The target was a ChrR-like cupin domain-containing protein from Thermoactinomycetaceae.

Target sequence: MNKPYVIRHSERDHIPMGHGVKISYLRKCADDYSILLQMDAQGQFPVHHDIGGKEIFVIDGEITVGKEKLNRGDYYYLPLGTNSPVTTSTGCTLLISSMKSM

Starting minibinder sequence: NKYVDQLKEKIKDVKNPFERLAKMVGHLLDVAADLFLNGTDEEFDREMAELYIGLKKKYGNKSPEMKKYFDAFSTKKFVKQMRSFVRRVNN

The predicted pose of the binder on its target:
């Protein structure tokens, strides 16, 4: 994975994860990934024990992660080993990235 | 199947069913990338189909999350989607 590429909105494959959650992988190389996560209203995203340091960016809607409420345009950093359920009252679209150093 | 054994090791200590599904999907993408870069189109199709079928048999009824995943895709649809993704990201 060493060239620029595009994934058009219409080309995204949606993987149902249950509980009103679906994800689309945008970038994946072993433990490095970016996903687009969509969650229905009143949804929740379970604890992420295997997710290392994560960046969460709110594309649409609003979420609660830990004790923080995030709106469209907000960014949250979730350190390795931190478990914070993500819930939404309105539904949401999130970009979630995990990047290993090096 | 070595790829099934690899997944078993990756999720042996993972209890959360959603997390187990996420790791399985990530593993499938890793194997697809490896087969795409290092094998023929025929090997890709055969190995990915065999892997999907094997994982469905082993995990398809272990949780509602797993069952919903495997019910959403025929084997042919799964292989097509994996190839499409790895071609796009390895262009």
């Amino acid at each position: 994975m060493n060239k620029p590429y595009v994934i058009r909105h219409s080309e995204r494959d949606h993987i149902p994860m249950g509980h009103g959650v679906k994800i689309s992988y945008l970038r994946k190389c072993a433990d490095d990934y970016s996903i687009l996560l969509q969650m229905d209203a009143q949804g929740q995203f379970p604890v992420h024990h295997d997710i290392g340091g994560k960046e969460i960016f709110v594309i649409d809607g609003e979420i609660t992660v830990g004790k923080e409420k995030l709106n469209r345009g907000d960014y949250y950093y979730l350190p390795l080993g931190t478990n914070s359920p993500v819930t939404t009252s309105t539904g949401c679209t999130l970009l979630i990235s995990s990047m290993k150093s090096m | 199947n070595k790829y099934v054994d690899q997944l078993k090791e990756k999720i042996k200590d993972v209890k959360n069913p959603f997390e187990r599904l996420a790791k399985m999907v990530g593993h499938l993408l890793d194997v697809a990338a490896d087969l795409f870069l290092n094998g023929t189109d025929e090997e890709f199709d055969r190995e990915m189909a065999e892997l999907y079928i094997g994982l469905k048999k082993k995990y398809g009824n272990k949780s509602p999350e797993m069952k919903k995943y495997f019910d959403a895709f025929s084997t042919k649809k799964f292989v097509k989607q994996m190839r499409s993704f790895v071609r796009r990201v390895n262009n």

Every structure and binding outcome here came from prediction, not from measurement.

## Variant 1: positions 19 and 88

The binder took two swaps, glutamate 19 to lysine and arginine 88 to glutamine. Glu19 had hydrogen-bonded to the backbone of target His49, while Arg88 had touched target Ile7 and formed a salt bridge with Glu11. The pair was a predicted loss. The binder could not be placed reliably, so its new contacts were unknown. Removing the salt bridge may have contributed, but neither swap was tested alone.

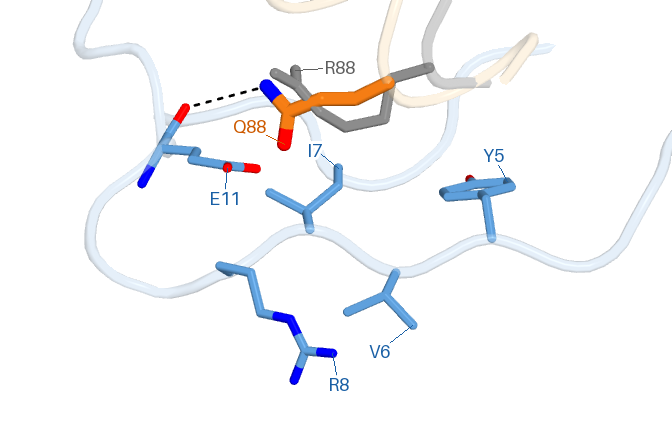
Binder arginine 88 to glutamine near target Ile7 and Glu11, with the old side chain gray, the new one orange and target residues blue. Only one of the repeated predictions is pictured each time, with dashes for its possible hydrogen bonds; the discussion ignores those that don't recur across predictions.

## Variant 2: positions 18 and 84

This variant changed binder phenylalanine 18 to methionine and serine 84 to arginine. Phe18, in helix 2, had rested against target Met17, Val21, Phe45 and Pro46, while Ser84, in helix 5, had no lasting contact. The variant came out far ahead in the prediction and became the parent sequence.

Met18 kept the ring's partners and added target His19, and Arg84 made a salt bridge to target Asp13. A flexible side chain in a largely nonpolar patch and a new charge pair were both plausible causes, but their contributions could not be separated.

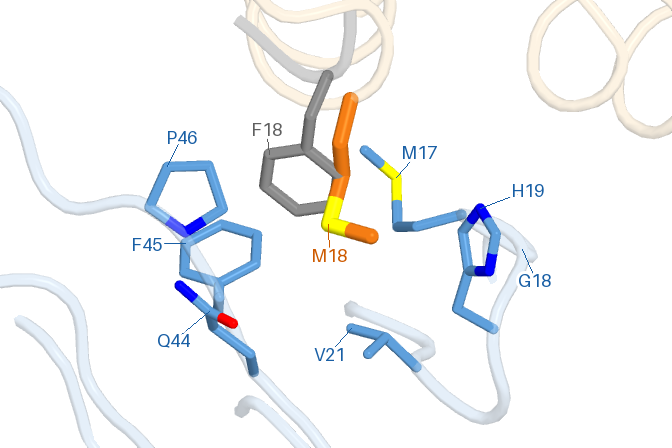
Binder phenylalanine 18 to methionine, among target Met17, His19, Val21, Phe45 and Pro46.

## Variant 3: position 18

Swapping binder methionine 18 to tyrosine replaced the side chain lying against target Met17, His19, Val21, Phe45 and Pro46. This was computed to be strongly unfavorable. Tyr18 hydrogen-bonded to target His19 and still touched Pro46 but left the rest of the patch, and binder Glu65 lost its hold on that histidine. The rigid, polar-tipped ring probably could not settle where methionine had.

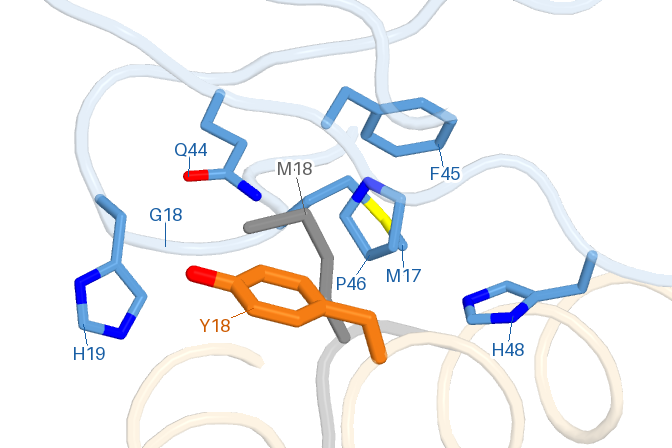
Binder methionine 18 to tyrosine, beside target Met17, His19 and Pro46.

## Variant 4: position 22

In binder helix 2, the swap was alanine 22 to phenylalanine. Alanine had only grazed target Met17 and Tyr25. The result was a large predicted gain, and Phe22 joined the parent sequence. Its ring reached target Met17, Ile23, Tyr25, Tyr33 and Ile35, apparently filling a hydrophobic space over the target's strands that a methyl group had left open.

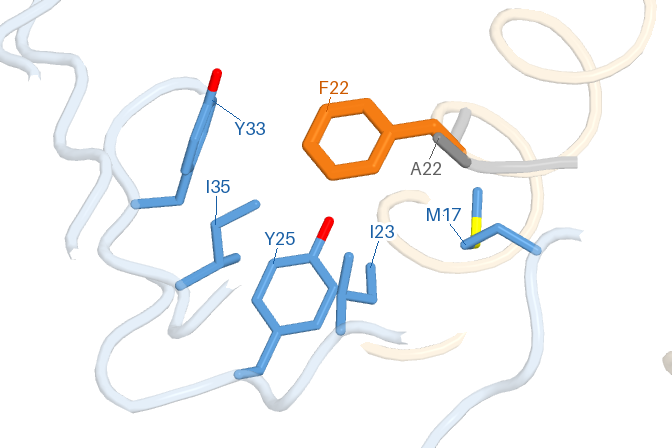
Binder alanine 22 to phenylalanine, with target Met17, Ile23, Tyr25, Tyr33 and Ile35.

## Variant 5: position 65

Changing glutamate 65 to proline, in binder helix 4, replaced a residue that lay against target His19 and hydrogen-bonded to it. The swap was predicted to be harmless, but was not kept. Pro65 only brushed target Met17 and His19, while binder Ala72 gained contact with target Pro16. The hydrogen bond therefore seemed dispensable, or at least replaceable.

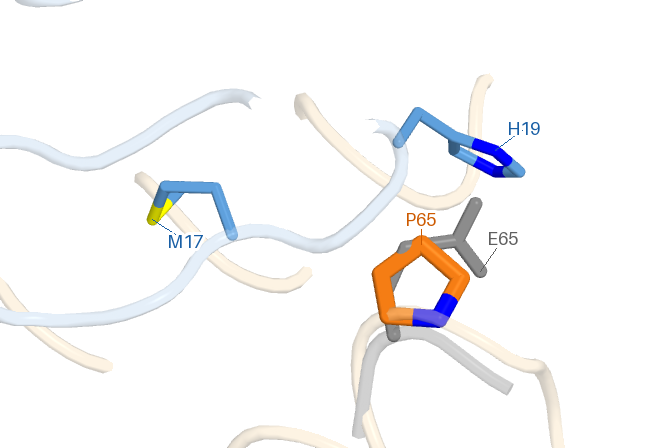
Binder glutamate 65 to proline, near target Met17 and His19.

## Variant 6: position 65

The same partner of target His19 was changed next, binder glutamate 65 to arginine. This variant came out far behind in the prediction. The binder shifted, with Arg65 touching target Gln42 and forming a salt bridge to Asp40. Binder Asn16 moved from target Pro46 to His49, and binder Met18 lost target Met17 and His19. The new salt bridge probably did not repay the disturbed packing.

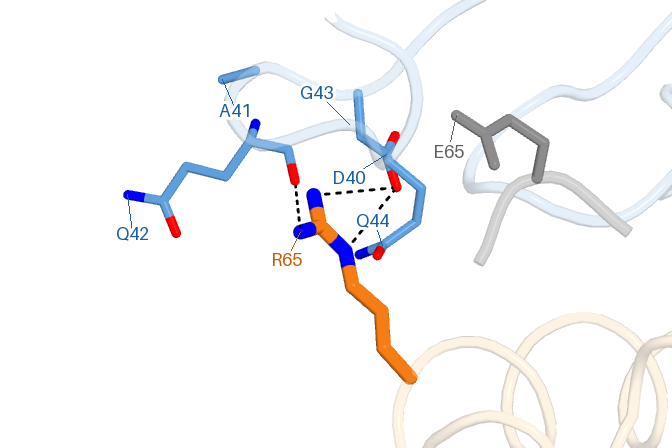
Binder glutamate 65 to arginine near target Asp40 and Gln42, with the old binder overlaid on the new pose.

## Variant 7: position 65

Binder glutamate 65 to aspartate kept the charge but shortened the side chain that had reached target His19. A predicted loss followed. Asp65 made only glancing contact with target Met17, Gly18 and His19, although binder Glu19 and Lys23 gained hydrogen bonds to target His49. Since proline had given up the His19 bond without penalty, the contacts did not explain this result.

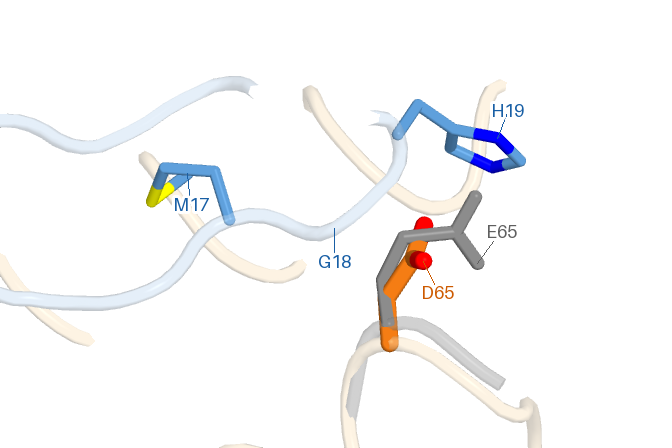
Binder glutamate 65 to aspartate, beside target Met17, Gly18 and His19.

## Variant 8: position 21

The swap of binder leucine 21 to phenylalanine enlarged a helix 2 residue that sat against target Met17. It was predicted to be harmful. Phe21 added target Ile15, and hydrogen bonds formed to target His49, but binder Glu65 and Lys68 lost target His19 and Pro16, respectively. The larger ring may have nudged helix 4 away from the target.

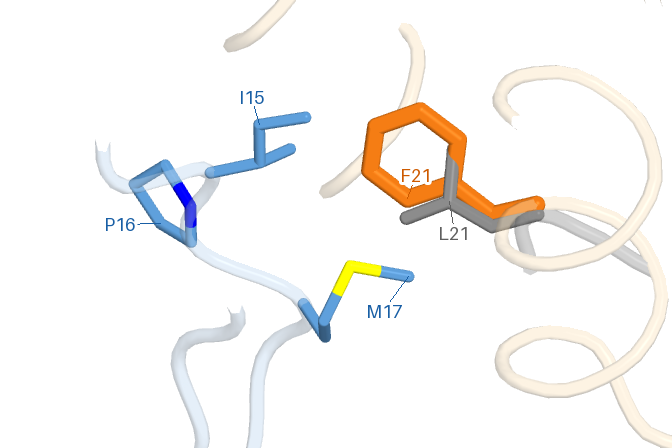
Binder leucine 21 to phenylalanine, with target Ile15, Pro16 and Met17.

## Variant 9: positions 18 and 72

Binder methionine 18 to isoleucine was combined with alanine 72 to isoleucine. Met18 had occupied the patch around target Val21 and Phe45, and Ala72, in helix 4, had skimmed target Pro16. The combination was computed to be unfavorable. Ile18 fell short of target Val21, while Ile72 met target Pro16 and binder Phe73 lost it. Binder Glu65 also left target His19. Shorter reach at 18 or crowding at 72 could have been responsible.

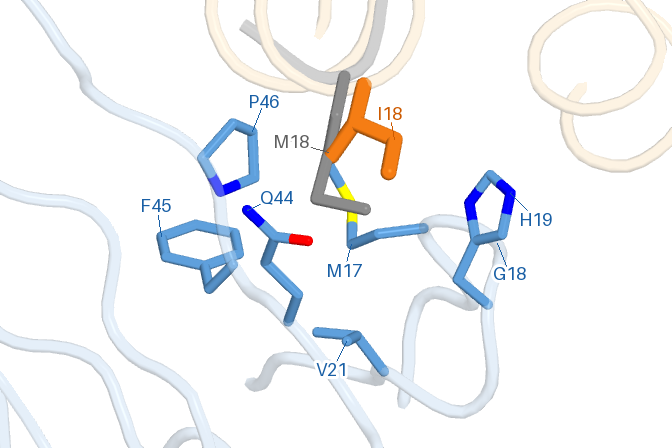
Binder methionine 18 to isoleucine, among target Met17, His19, Val21, Phe45 and Pro46.

## Variant 10: position 16

Asparagine 16 to phenylalanine altered a binder loop residue that leaned on target Pro46. The predicted loss was large. No dependable pose emerged, so contacts could not supply a reason. One possibility was that the loop just before helix 2 had no room for an aromatic ring.

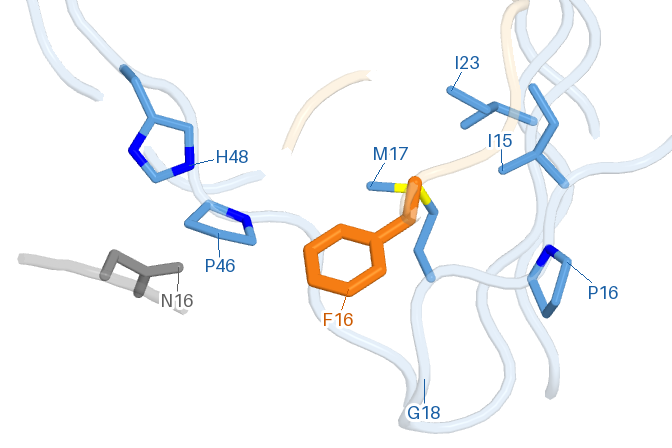
Binder asparagine 16 to phenylalanine near target Pro46 and His48, with the variant overlaid on the earlier design's pose.

## Variant 11: positions 22 and 29

Binder helix 2 received phenylalanine 22 to tyrosine and leucine 29 to valine. Phe22 had contacted target Met17, Ile23, Tyr25, Tyr33 and Ile35, and Leu29 had touched target Tyr25 and Lys28. Together they came out behind in the prediction. Tyr22 hydrogen-bonded to target Tyr33 and reached Phe45 but lost Tyr25 and Ile35, whereas Val29 kept leucine's partners. The cost may have come from burying a hydroxyl, or from valine being smaller and less suited to a helix.

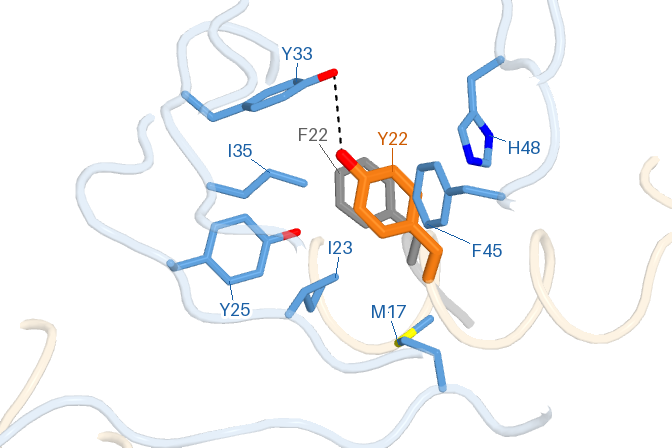
Binder phenylalanine 22 to tyrosine, with target Ile23, Tyr25, Tyr33, Ile35 and Phe45.

## Variant 12: position 68

Binder lysine 68 to glutamate reversed the charge of a helix 4 residue lying against target Pro16. The swap was predicted to be helpful and entered the parent sequence. Glu68 kept that contact, binder Glu19 gained a hydrogen bond to the backbone of target His49, and binder Phe22 lost target Tyr25. With no new salt bridge at 68, the contacts gave no clear reason, though longer-range electrostatics may have played a part.

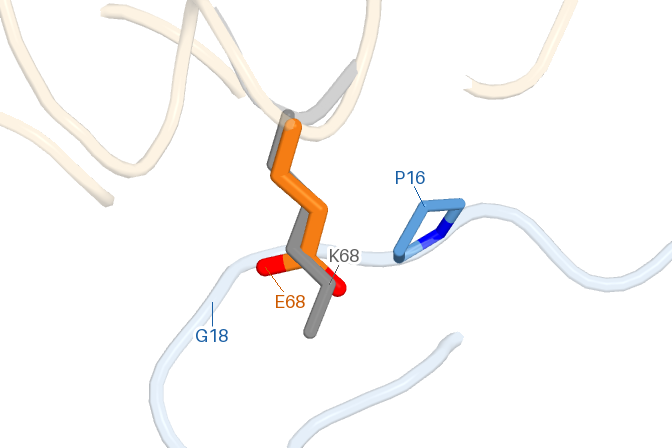
Binder lysine 68 to glutamate, near target Pro16 and Gly18.

## Variant 13: positions 21 and 72

This variant paired binder leucine 21 to valine with alanine 72 to methionine. Leu21 had touched target Met17, and Ala72 had scarcely reached target Pro16. The outcome was a predicted loss. Val21 retained its partner, but Met72 took over target Pro16 from binder Phe73, and binder Glu19 lost its bond to target His49. As in variant 9, a larger residue at 72 seemed merely to trade contacts, though valine could also have been the cause.

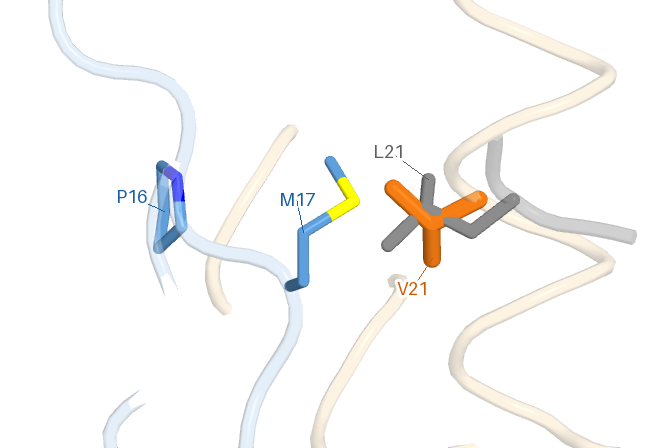
Binder leucine 21 to valine, beside target Pro16 and Met17.

## Variant 14: position 69

Tyrosine 69 to phenylalanine removed the hydroxyl from a ring in binder helix 4 that rested on target Ile15. The prediction was essentially unchanged, and the parent sequence kept tyrosine. Phe69 held the same contact, and binder Glu65 picked up target Met17. The ring, more than its hydroxyl, appeared to do the work.

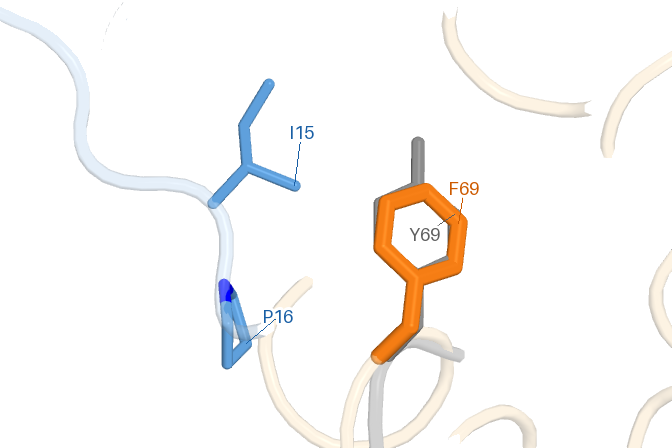
Binder tyrosine 69 to phenylalanine, with target Ile15 and Pro16.

## Variant 15: positions 22 and 89

The binder swaps were phenylalanine 22 to leucine and valine 89 to methionine. In the parent sequence, Phe22 touched target Met17, Ile23, Tyr33 and His48, and Val89, in helix 5, touched target Tyr5. The pair was predicted to be harmful.

Leu22 retained only target Met17. Met89 added target Leu26 and Arg27 and a backbone hydrogen bond to Asn2, while binder Phe85 lost Leu26 and Arg27. An underfilled space at 22 would have agreed with variant 4, but the effect of that swap was not isolated.

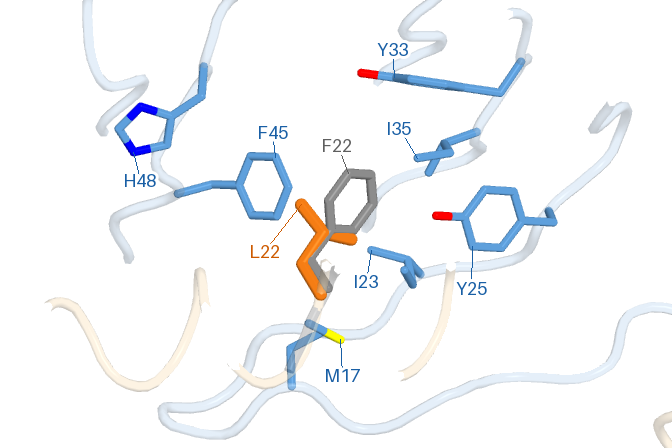
Binder phenylalanine 22 to leucine, among target Met17, Ile23, Tyr33 and His48.

## Variant 16: position 16

Binder asparagine 16 to aspartate put a charge on the loop residue touching target Pro46. The variant came out about level in the prediction and was not carried forward. Asp16 made only faint contact with the proline, suggesting that a small polar side chain mattered more here than close packing.

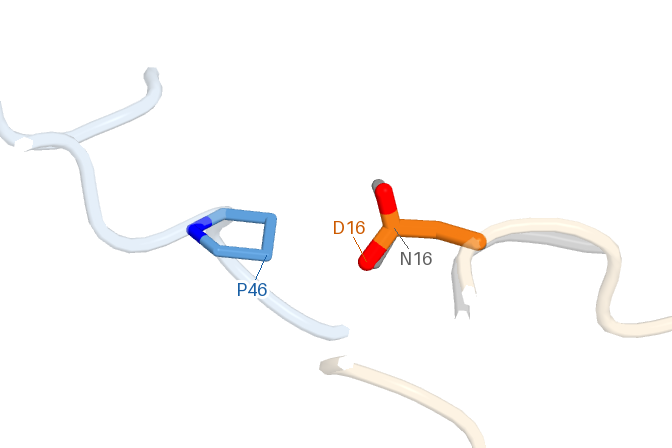
Binder asparagine 16 to aspartate, next to target Pro46.

## Variant 17: positions 16 and 85

Binder asparagine 16 to valine came with phenylalanine 85 to tyrosine. Asn16 had touched target Pro46, and Phe85, in helix 5, had lain along the target strand from Tyr25 to Lys28. This was computed to be highly unfavorable. The binder's placement was too uncertain to read contacts from. A branched residue might have strained the loop, or the added hydroxyl might have fitted poorly against the strand.

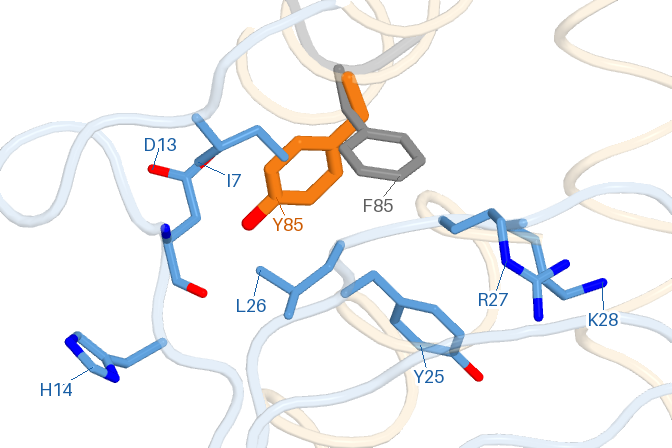
Binder phenylalanine 85 to tyrosine near target Tyr25 through Lys28, with the variant overlaid on the earlier design's pose.

## Variant 18: position 68

Swapping binder glutamate 68 to methionine made the side chain on target Pro16 nonpolar. In the prediction, it came out behind the parent sequence. Met68 kept that proline and added target Gly18, while binder Phe22 regained target Tyr25 and binder Phe85 lost target Arg27. Glutamate had now outranked both lysine and methionine, which suggested that negative charge counted for more here than extra packing.

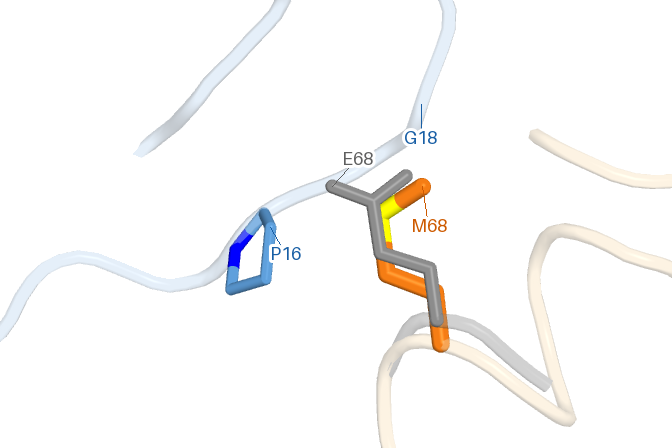
Binder glutamate 68 to methionine, beside target Pro16 and Gly18.

## Variant 19: positions 65 and 88

Binder glutamate 65 to phenylalanine was tested with arginine 88 to lysine. Glu65 had bonded to target His19, and Arg88 had touched target Tyr5 and Ile7 while pairing with Glu11. The swaps were computed to be roughly neutral and were not kept. Phe65 lay against target Met17, Gly18 and His19. Lys88 lost target Ile7 but preserved the salt bridge and hydrogen-bonded to the backbone of target Val6. Both swaps may have been tolerated, or their effects may have cancelled.

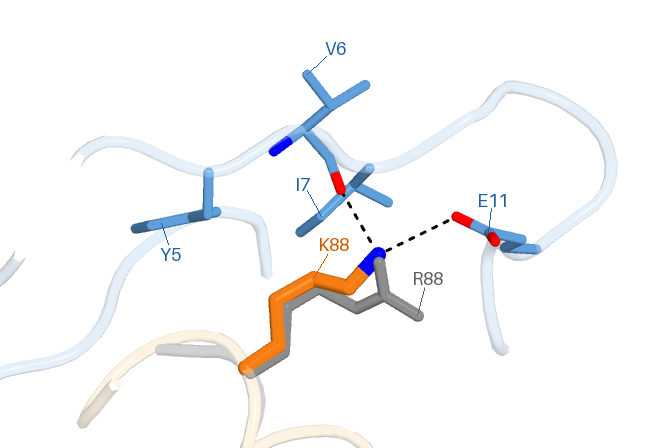
Binder arginine 88 to lysine, with target Tyr5, Val6, Ile7 and Glu11.

## The final design and what the predictions favored

Variant 12 ranked best overall and came out far ahead of the start in the prediction. It carried phenylalanine 18 to methionine, alanine 22 to phenylalanine, lysine 68 to glutamate and serine 84 to arginine.

Final sequence: NKYVDQLKEKIKDVKNPMERLFKMVGHLLDVAADLFLNGTDEEFDREMAELYIGLKKKYGNKSPEMKEYFDAFSTKKFVKQMRRFVRRVNN

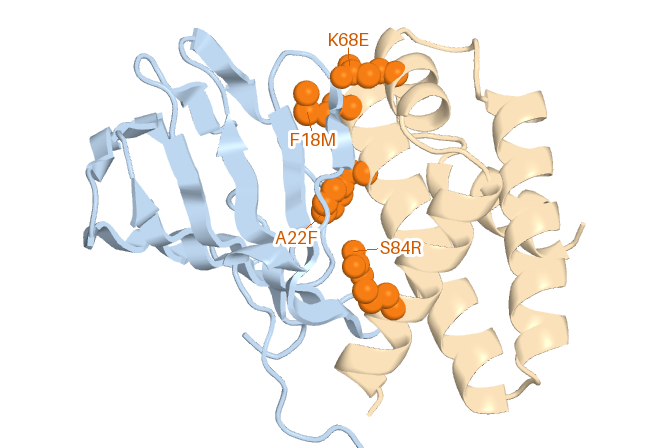
The whole final complex, with the target pale blue, the binder pale orange and the side chains that differ from the start as orange spheres.

The predictions favored a closely fitted hydrophobic face on binder helix 2. Phenylalanine at 22, over target Met17, Ile23 and Tyr33, had the clearest support. It was accompanied by flexible methionine at 18, reaching target Val21 and Phe45, and by leucines at 21 and 29.

On binder helix 4, they favored glutamate at 68 and accepted either tyrosine or phenylalanine at 69 against target Ile15. Helix 5 of the best design laid Phe85 along a target strand and set positive charges at 84 and 88 opposite target Asp13 and Glu11, although these positions were tested only in pairs. Binder loop position 16 suited a small polar residue.

The predictions argued against phenylalanine at binder positions 16 and 21, tyrosine at 18, arginine or aspartate at 65, and methionine at 68. Less certainly, paired swaps also warned against enlarging binder Ala72, replacing Phe22 or Phe85, and removing the charge at 88. A new hydrogen bond or salt bridge generally brought no predicted gain when the packing of binder Met18 or Phe22 was substantially reduced along with it.